Researcher: The target is a C40 family peptidase from Limnohabitans radicicola: MKVTADDVVRTARSWLGTPYHHQGRLKGVGVDCAGLLVGVAQELGLSDFDVMGYTMRPDGESLRRHCDMQMKSITREELAAGDVLLFTFDAHPGHLGILSTPEHLIHAYLPRRKVVEHGMDAWWWAQAAGFYRFPGVH

The starting binder is this nanobody: QVQLQESGGGLVQAGGSLRLSCAASGTDFIFDNMGWYRQAPGKERELVAGINVDGVTAYADSVKSRFTISRDNAKNTVYLQMNSLKPEDTAVYYCAASLYDISGKSYWGQGTQVTVSS

Predicted starting complex, target first:
């Protein structure tokens, strides 16, 4: 079975409106930023261990380390729809989202209390600290 | 109709300070992101500083430690305190604000000129 970038975007969009819940993993019920990635990957059969591993457990592990271990690190020039962005904020925990078009982001976003899709502006690009592709896509 | 209006620009000597303000009108909603961009002649517009609804900031490397962005959500206003100004800071400064909806719509001000002389 071949998973495309379009499959990733379509699956991510099926989560839109899911309420934000810390450590949540249930579509329509509750999800956090890492849980969205885990949920999308699980629905598409792209990852078996990392989805089950609950890699975003609070005991001090960084989001970057988990992304590096579980996905292909790519360059900004390689970044395309269906790919994952890691964001780092000053003094705040990291954040994750899925690029739905070259200029749009899908993510579980606490200030909006749900999974949303919106345009990337320069503020979001300035916070981008890592670019990743799900294993087995395309 | 939503309008963003910048103020506070002008001519200042190198080493000086200016404070820019940008007030939003024509709306009841609080923007998700607000920020300042600048464009010098012959250059592309660039982010100077941005701030989200919770006060999380981002700065261009060239202005870190010299510029401070802040916002007053009750007044729907964003500010840029510019200290230790240099001639290379000369540009038109634009206020921008974003709502996170499906349209991804951004609103822009008309711009205010900042000129830093040596």
């Amino acid at each position: 079975m071949k998973v495309t970038a379009d499959d990733v975007v379509r699956t991510a969009r099926s989560w839109l409106g899911t309420p934000y819940h810390h450590q949540g993993r249930l579509k329509g019920v509750g999800v956090d930023c890492a849980g969205l990635l885990v949920g999308v990957a699980q629905e598409l059969g792209l990852s078996d261990f990392d989805v089950m591993g609950y890699t975003m457990r609070p005991d001090g592990e960084s989001l970057r380390r988990h992304c590096d271990m579980q996905m292909k690190s790519i360059t900004r020039e390689e970044l395309a729809a269906g790919d994952v962005l890691l964001f780092t904020f000053d003094a705040h925990p990291g954040h994750l989202g899925i690029l739905s078009t070259p200029e749009h982001l899908i993510h579980a976003y606490l200030p909006r209390r749900k999974v949303v899709e919106h345009g990337m502006d320069a503020w979001w690009w300035a916070q981008a600290a890592g670019f990743y592709r799900f294993p087995g896509v395309h | 109709q939503v309008q963003l209006q910048e103020s506070g620009g002008g001519l200042v000597q190198a080493g000086g300070s200016l404070r820019l303000s940008c007030a939003a009108s024509g709306t009841d909603f609080i923007f998700d992101n607000m920020g300042w961009y600048r464009q010098a002649p012959g250059k592309e517009r660039e982010l100077v500083a941005g701030i989200n609804v919770d006060g999380v900031t981002a700065y261009a490397d060239s202005v870190k430690s010299r510029f401070t962005i802040s916002r007053d959500n009750a007044k729907n206003t964003v500010y840029l305190q510019m200290n230790s100004l240099k001639p290379e800071d000369t540009a038109v400064y634009y206020c921008a604000a974003s709502l996170y909806d499906i349209s991804g719509k951004s609103y822009w001000g008309q711009g205010t000129q900042v000129t830093v002389s040596s």

How does it sit?

Modeller: The structures and binding effects here are computed predictions, and none is a measurement. Numbering runs sequentially along each chain, with no antibody scheme.

In CDR1, binder D32 forms a salt bridge with target R112, while binder N33 lies against target W123 and hydrogen-bonds to target D121. In CDR2, binder N52 and V56 also meet that tryptophan. In CDR3, binder Y100 nestles against target Y109, H118 and W124. Framework residues Y37 and L47 cover target A122.

Researcher: What does N to Q at position 52 do?

Modeller: The design is predicted to bind much more tightly and becomes the incumbent. Glutamine keeps asparagine's contact with target W123 but drops its hydrogen bond to target Y109. Binder A58 now meets target W123 and binder Y100 meets target D121, while binder N33, L47 and T57 lose contacts. The longer side chain may let the loops settle differently, but these exchanges don't explain so large a gain.

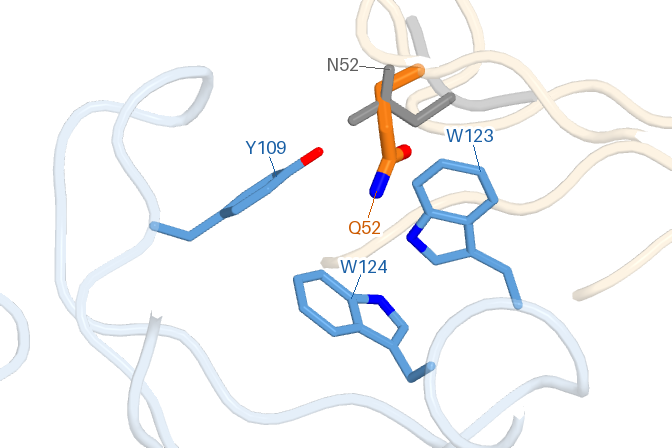
N to Q at position 52 near target Y109, W123 and W124, with the old side chain gray, the new one orange and target residues blue. Throughout, dashed lines are the polar contacts of just the one model drawn; the discussion ignores those that don't recur across predictions.

Researcher: And D to W at position 32?

Modeller: Predicted binding is far weaker, so the incumbent stays. The aspartate rests against target Y109 and pairs with target R112. Tryptophan is bulky and cannot supply that negative charge, though with no reliable placement for this design, the cause is an inference.

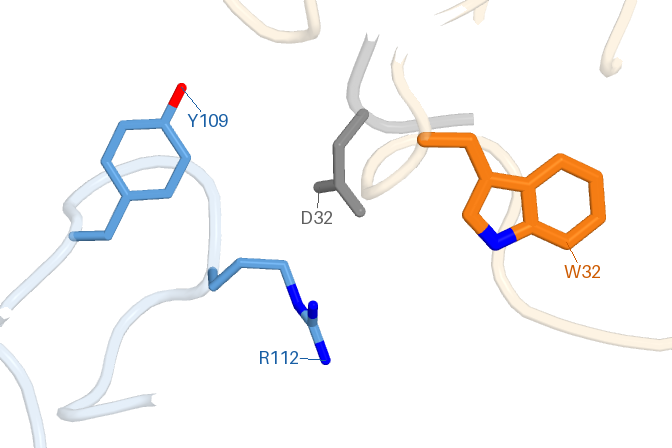
D to W at position 32, with target Y109 and R112.

Researcher: What about A to I at position 58, L to D at 99 and G to Q at 104 together?

Modeller: That design is predicted to bind more weakly and is dropped. In CDR2, I58 adds target Q127 to alanine's contact with target W123. In CDR3, D99 turns a glancing contact with target R112 into a salt bridge, and Q104 only skims the target. Binder Y100, however, loses its backbone hydrogen bond to that arginine. No edit can be blamed individually, but a new salt bridge evidently doesn't guarantee a gain.

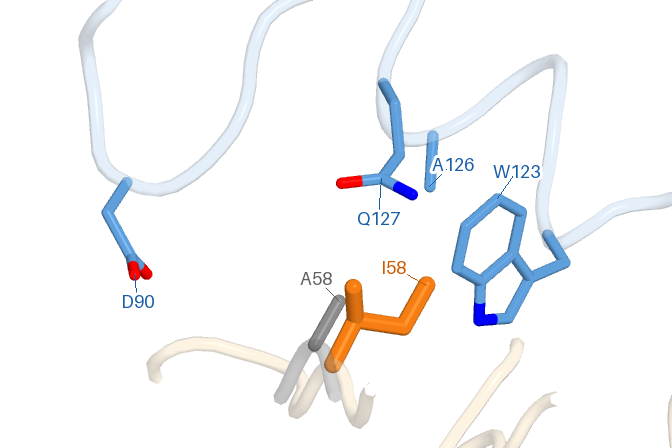
A to I at position 58, with target D90, W123, A126 and Q127.

Researcher: How does L to I at position 99 fare?

Modeller: It is predicted to bind about as tightly as the incumbent, which stays. Leucine grazes target R112 and H118, and isoleucine only the arginine. Exchanging similar hydrophobic side chains probably matters little with so little contact.

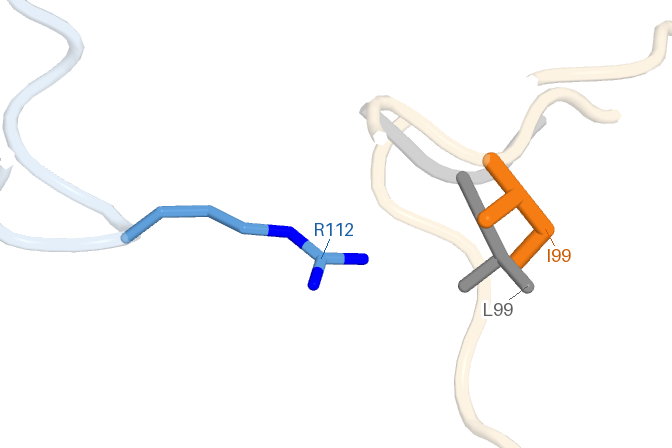
L to I at position 99, beside target R112.

Researcher: What happens with D to P at position 32?

Modeller: The design is predicted to bind far more weakly, has no dependable pose and is discarded. Proline constrains the backbone and, like tryptophan, removes the charge facing target R112. Losing that salt bridge is a plausible cause common to both.

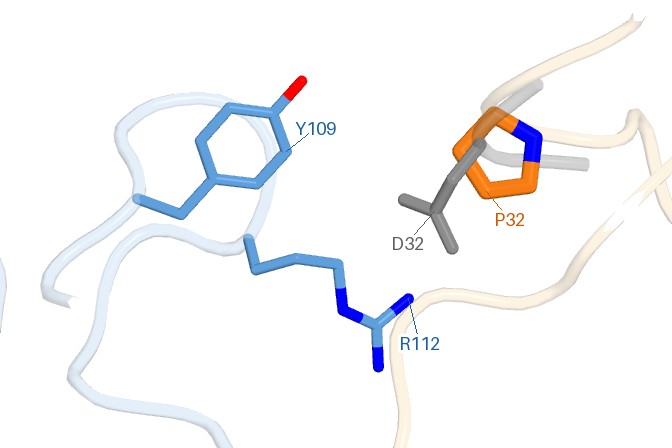
D to P at position 32, with target Y109 and R112.

Researcher: And Y to T at position 59?

Modeller: This one is predicted to bind more tightly and takes over as incumbent. The tyrosine, in CDR2, has no lasting contact with the target. Threonine hydrogen-bonds to target D90 through both backbone and side chain. Binder T57 also bonds to that aspartate, and binder L47 meets target A126. A small hydroxyl-bearing residue seems to let this stretch approach the acidic loop.

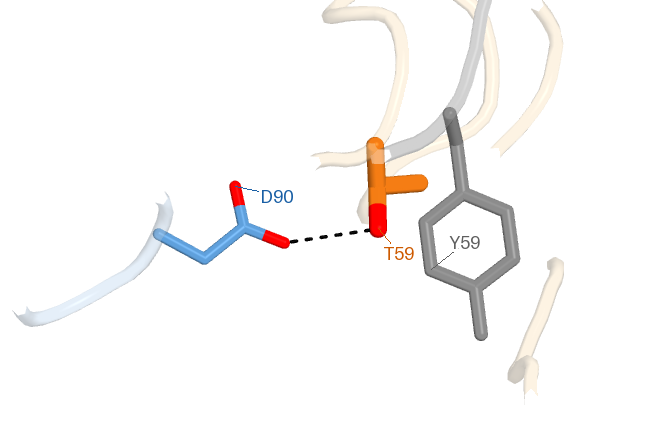
Y to T at position 59, beside target D90.

Researcher: What does S to T at position 106 change?

Modeller: Predicted binding is about the same, so the edit isn't kept. Either residue in this CDR3 position only brushes target D121. Binder Y100 loses its contacts with that aspartate, and binder L47 leaves target A126, at no evident cost.

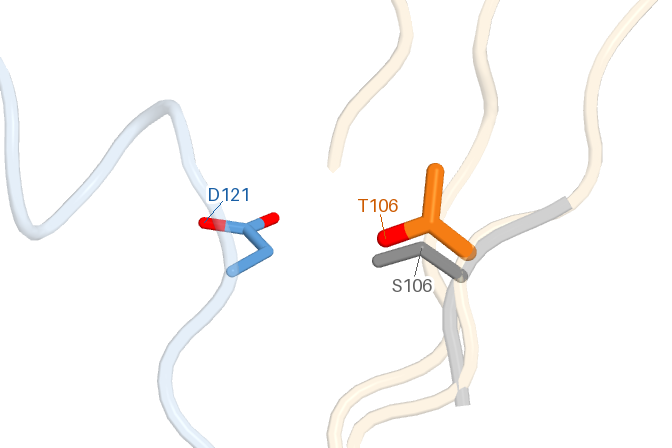
S to T at position 106, beside target D121.

Researcher: How about D to R at position 101?

Modeller: The design is predicted to bind much more weakly, and the incumbent stands. Binder D101 makes a backbone-to-backbone hydrogen bond with target G119. Arginine could in principle make it too, so its length or reversed charge may disturb CDR3. No trustworthy pose emerges to show which.

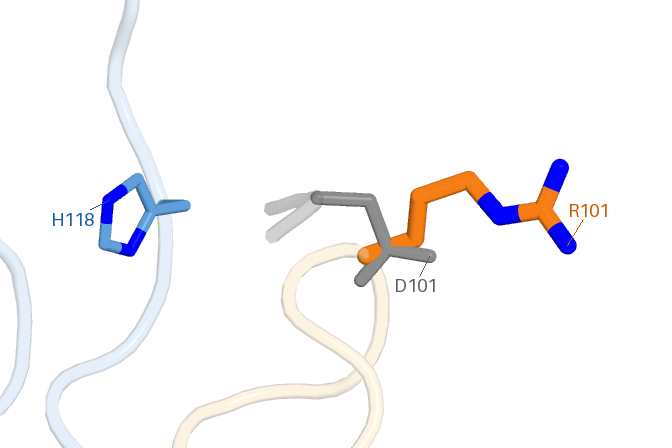
D to R at position 101, near target H118.

Researcher: What does L to I at position 99 do now that T59 is present?

Modeller: Predicted binding is essentially unchanged, and leucine stays. It has no persistent target contact here, and isoleucine just grazes target R112, again suggesting a peripheral position.

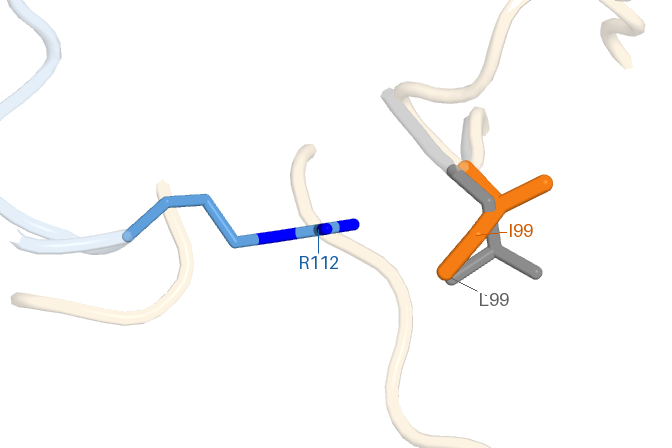
L to I at position 99, with target R112.

Researcher: Take I to F at position 51, Q to W at 52 and V to T at 56. What follows?

Modeller: Together they are predicted to bind far more weakly, and none is kept. In the incumbent, binder I51 skims target W123, binder Q52 lies against it, and binder V56 meets target F89. New rings could crowd CDR2, and threonine makes a hydrophobic contact more polar. The design cannot be placed with confidence, and the edits' effects cannot be separated.

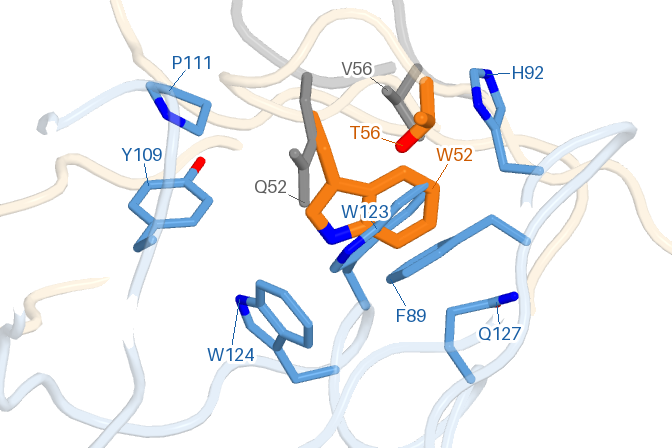
Q to W at position 52 and V to T at 56, overlaid on the earlier pose near target F89, Y109 and W123.

Researcher: And V to I at position 56 alone?

Modeller: It is predicted to bind about as tightly, leaving the incumbent in place. Isoleucine preserves the hydrophobic contact with target F89, so the extra carbon appears tolerated. Binder Y100 loses its backbone hydrogen bond to target R112.

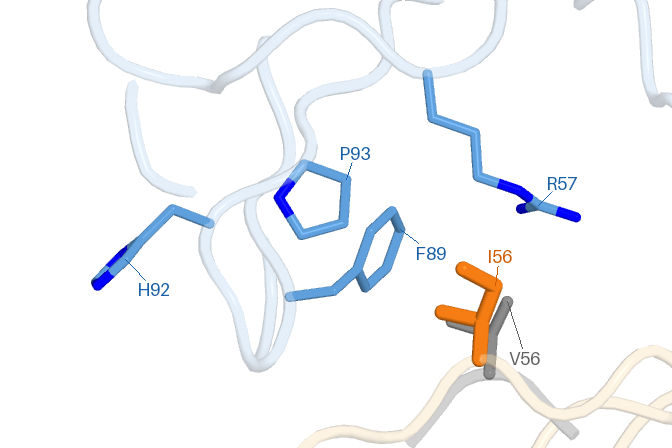
V to I at position 56, with target R57, F89, H92 and P93.

Researcher: What about G to W at position 50?

Modeller: The prediction is weaker binding, so glycine stays. It scarcely reaches target W123, whereas tryptophan presses against target F89, W123 and Q127. But binder Y37 loses a hydrogen bond to the backbone of target W123, and binder L47 loses target A126. The ring may hold the neighbouring framework away.

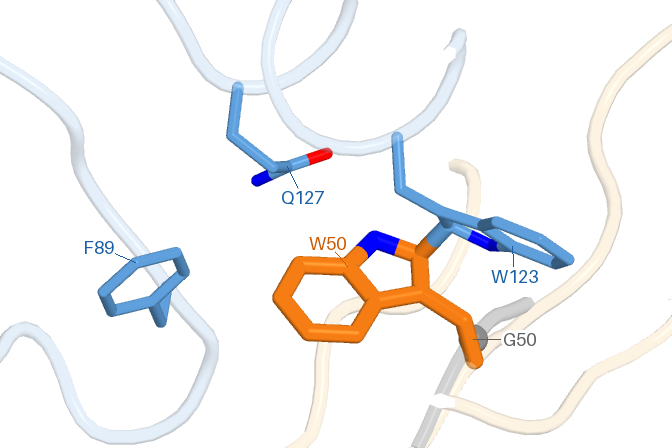
G to W at position 50, with target F89, W123 and Q127.

Researcher: And G to A at position 50?

Modeller: This design is also predicted to bind more weakly and is set aside. The methyl group contacts target W123, and binder A58 gains a backbone hydrogen bond to target D90. Yet binder D101 loses its bond to target G119, and binder I102 loses its hold on target H104. Both replacements suggest that even a small side chain here shifts the fit.

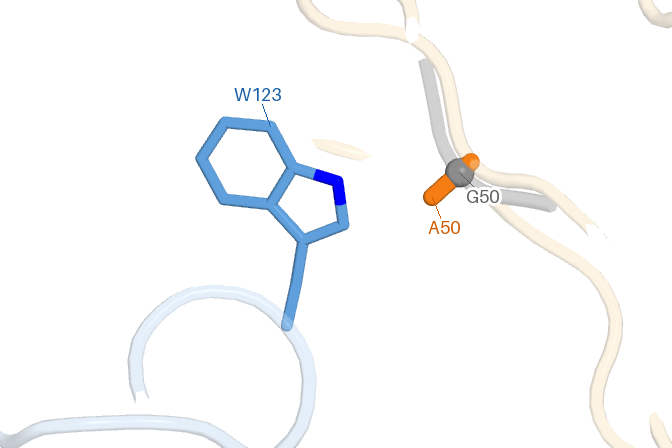
G to A at position 50, beside target W123.

Researcher: How do Q to Y at position 52, A to L at 58 and D to H at 101 fare together?

Modeller: Predicted binding is much weaker, with no credible pose, and the incumbent remains. The original residues all engage the target: Q52 at target W123, A58 at target W123 and Q127, and D101 at target G119. Each replacement is larger, so crowding is possible, but none can be singled out.

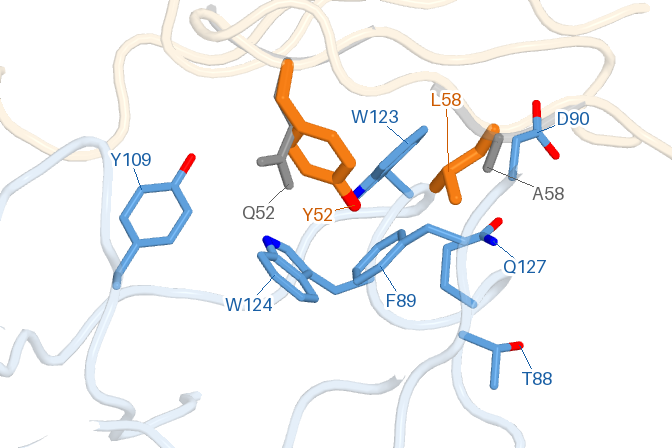
Q to Y at position 52 and A to L at 58, overlaid on the earlier pose near target D90, Y109, W123 and Q127.

Researcher: What does I to V at position 102 do?

Modeller: It is predicted to bind about as tightly and isn't adopted. Isoleucine lies against target H104 and E117, with a backbone hydrogen bond to the histidine. The shorter valine holds no stable contact, and binder S98, Y100 and D101 lose contacts too. The contacts don't explain why this costs so little.

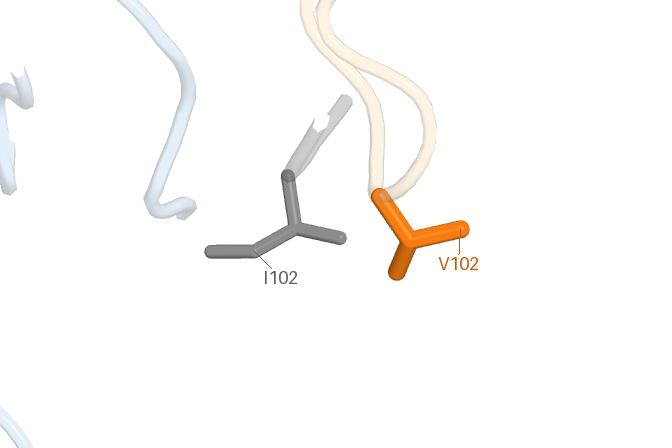
I to V at position 102, with the old binder overlaid on the new pose and no target residue close enough to draw.

Researcher: What about N to V at position 33, V to I at 56 and S to T at 106?

Modeller: The combination is predicted to bind more tightly and becomes the incumbent. Binder V33 offers target W123 a nonpolar surface in place of an amide. Binder I56 reaches target R57 as well as F89, and binder T106 still just brushes target D121. Binder D32 gains close contact with target Y109 and R112, while binder L47, D54 and S98 lose contacts. The edits at 56 and 106 each change little alone, which hints at V33, but it is never tested separately and the edits may cooperate.

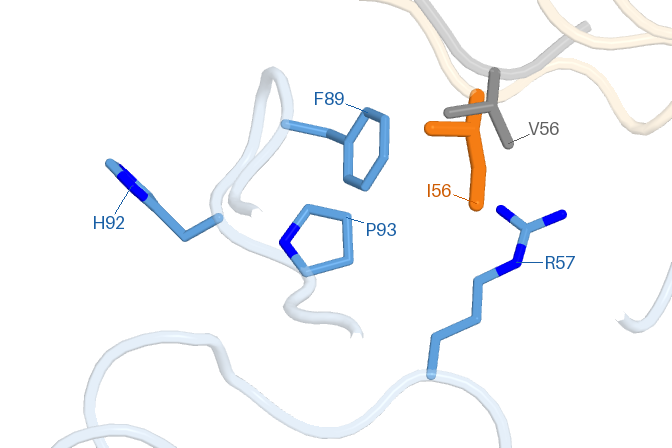
V to I at position 56, shown with target R57, F89, H92 and P93.

Researcher: Which design is best overall?

Modeller: The one carrying V33, Q52, I56, T59 and T106. It has a confidently modelled interface and is predicted to bind far more tightly than the start: QVQLQESGGGLVQAGGSLRLSCAASGTDFIFDVMGWYRQAPGKERELVAGIQVDGITATADSVKSRFTISRDNAKNTVYLQMNSLKPEDTAVYYCAASLYDISGKTYWGQGTQVTVSS

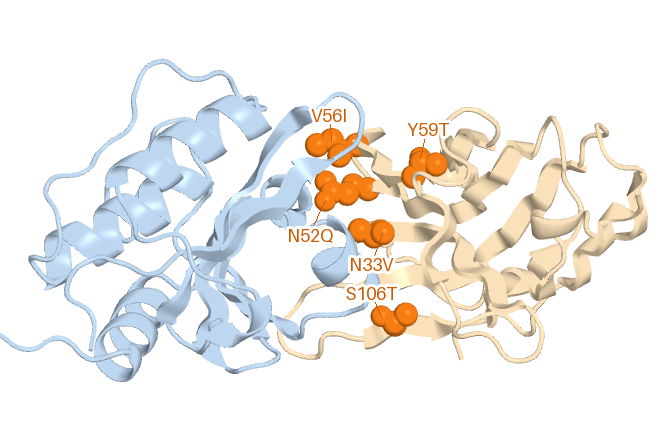
The whole final complex, with the target pale blue, the binder pale orange and side chains differing from the start as orange spheres.

Researcher: What does this target want from a binder?

Modeller: The predictions favor close cover of target W123 and its aromatic neighbours. Binder V33, L47, Q52 and A58 surround it with moderate or small side chains, and binder Y100 adds a ring that also reaches target Y109 and W124. Glutamine is favored over asparagine at binder position 52, and in the final model it hydrogen-bonds to target Y109. Valine or isoleucine at binder position 56 suits target F89.

Around that patch, the models favor complementary polar groups: binder D32 for target R112, binder D54 for target R57, and binder T57, T59 and K64 for target D90. Binder positions 99, 102 and 106 tolerate the conservative edits tried.

The predictions argue against removing the aspartate at binder position 32, putting arginine at 101 or giving G50 a side chain. Larger residues at 52 and 58 also warrant caution, though they appear only in combinations.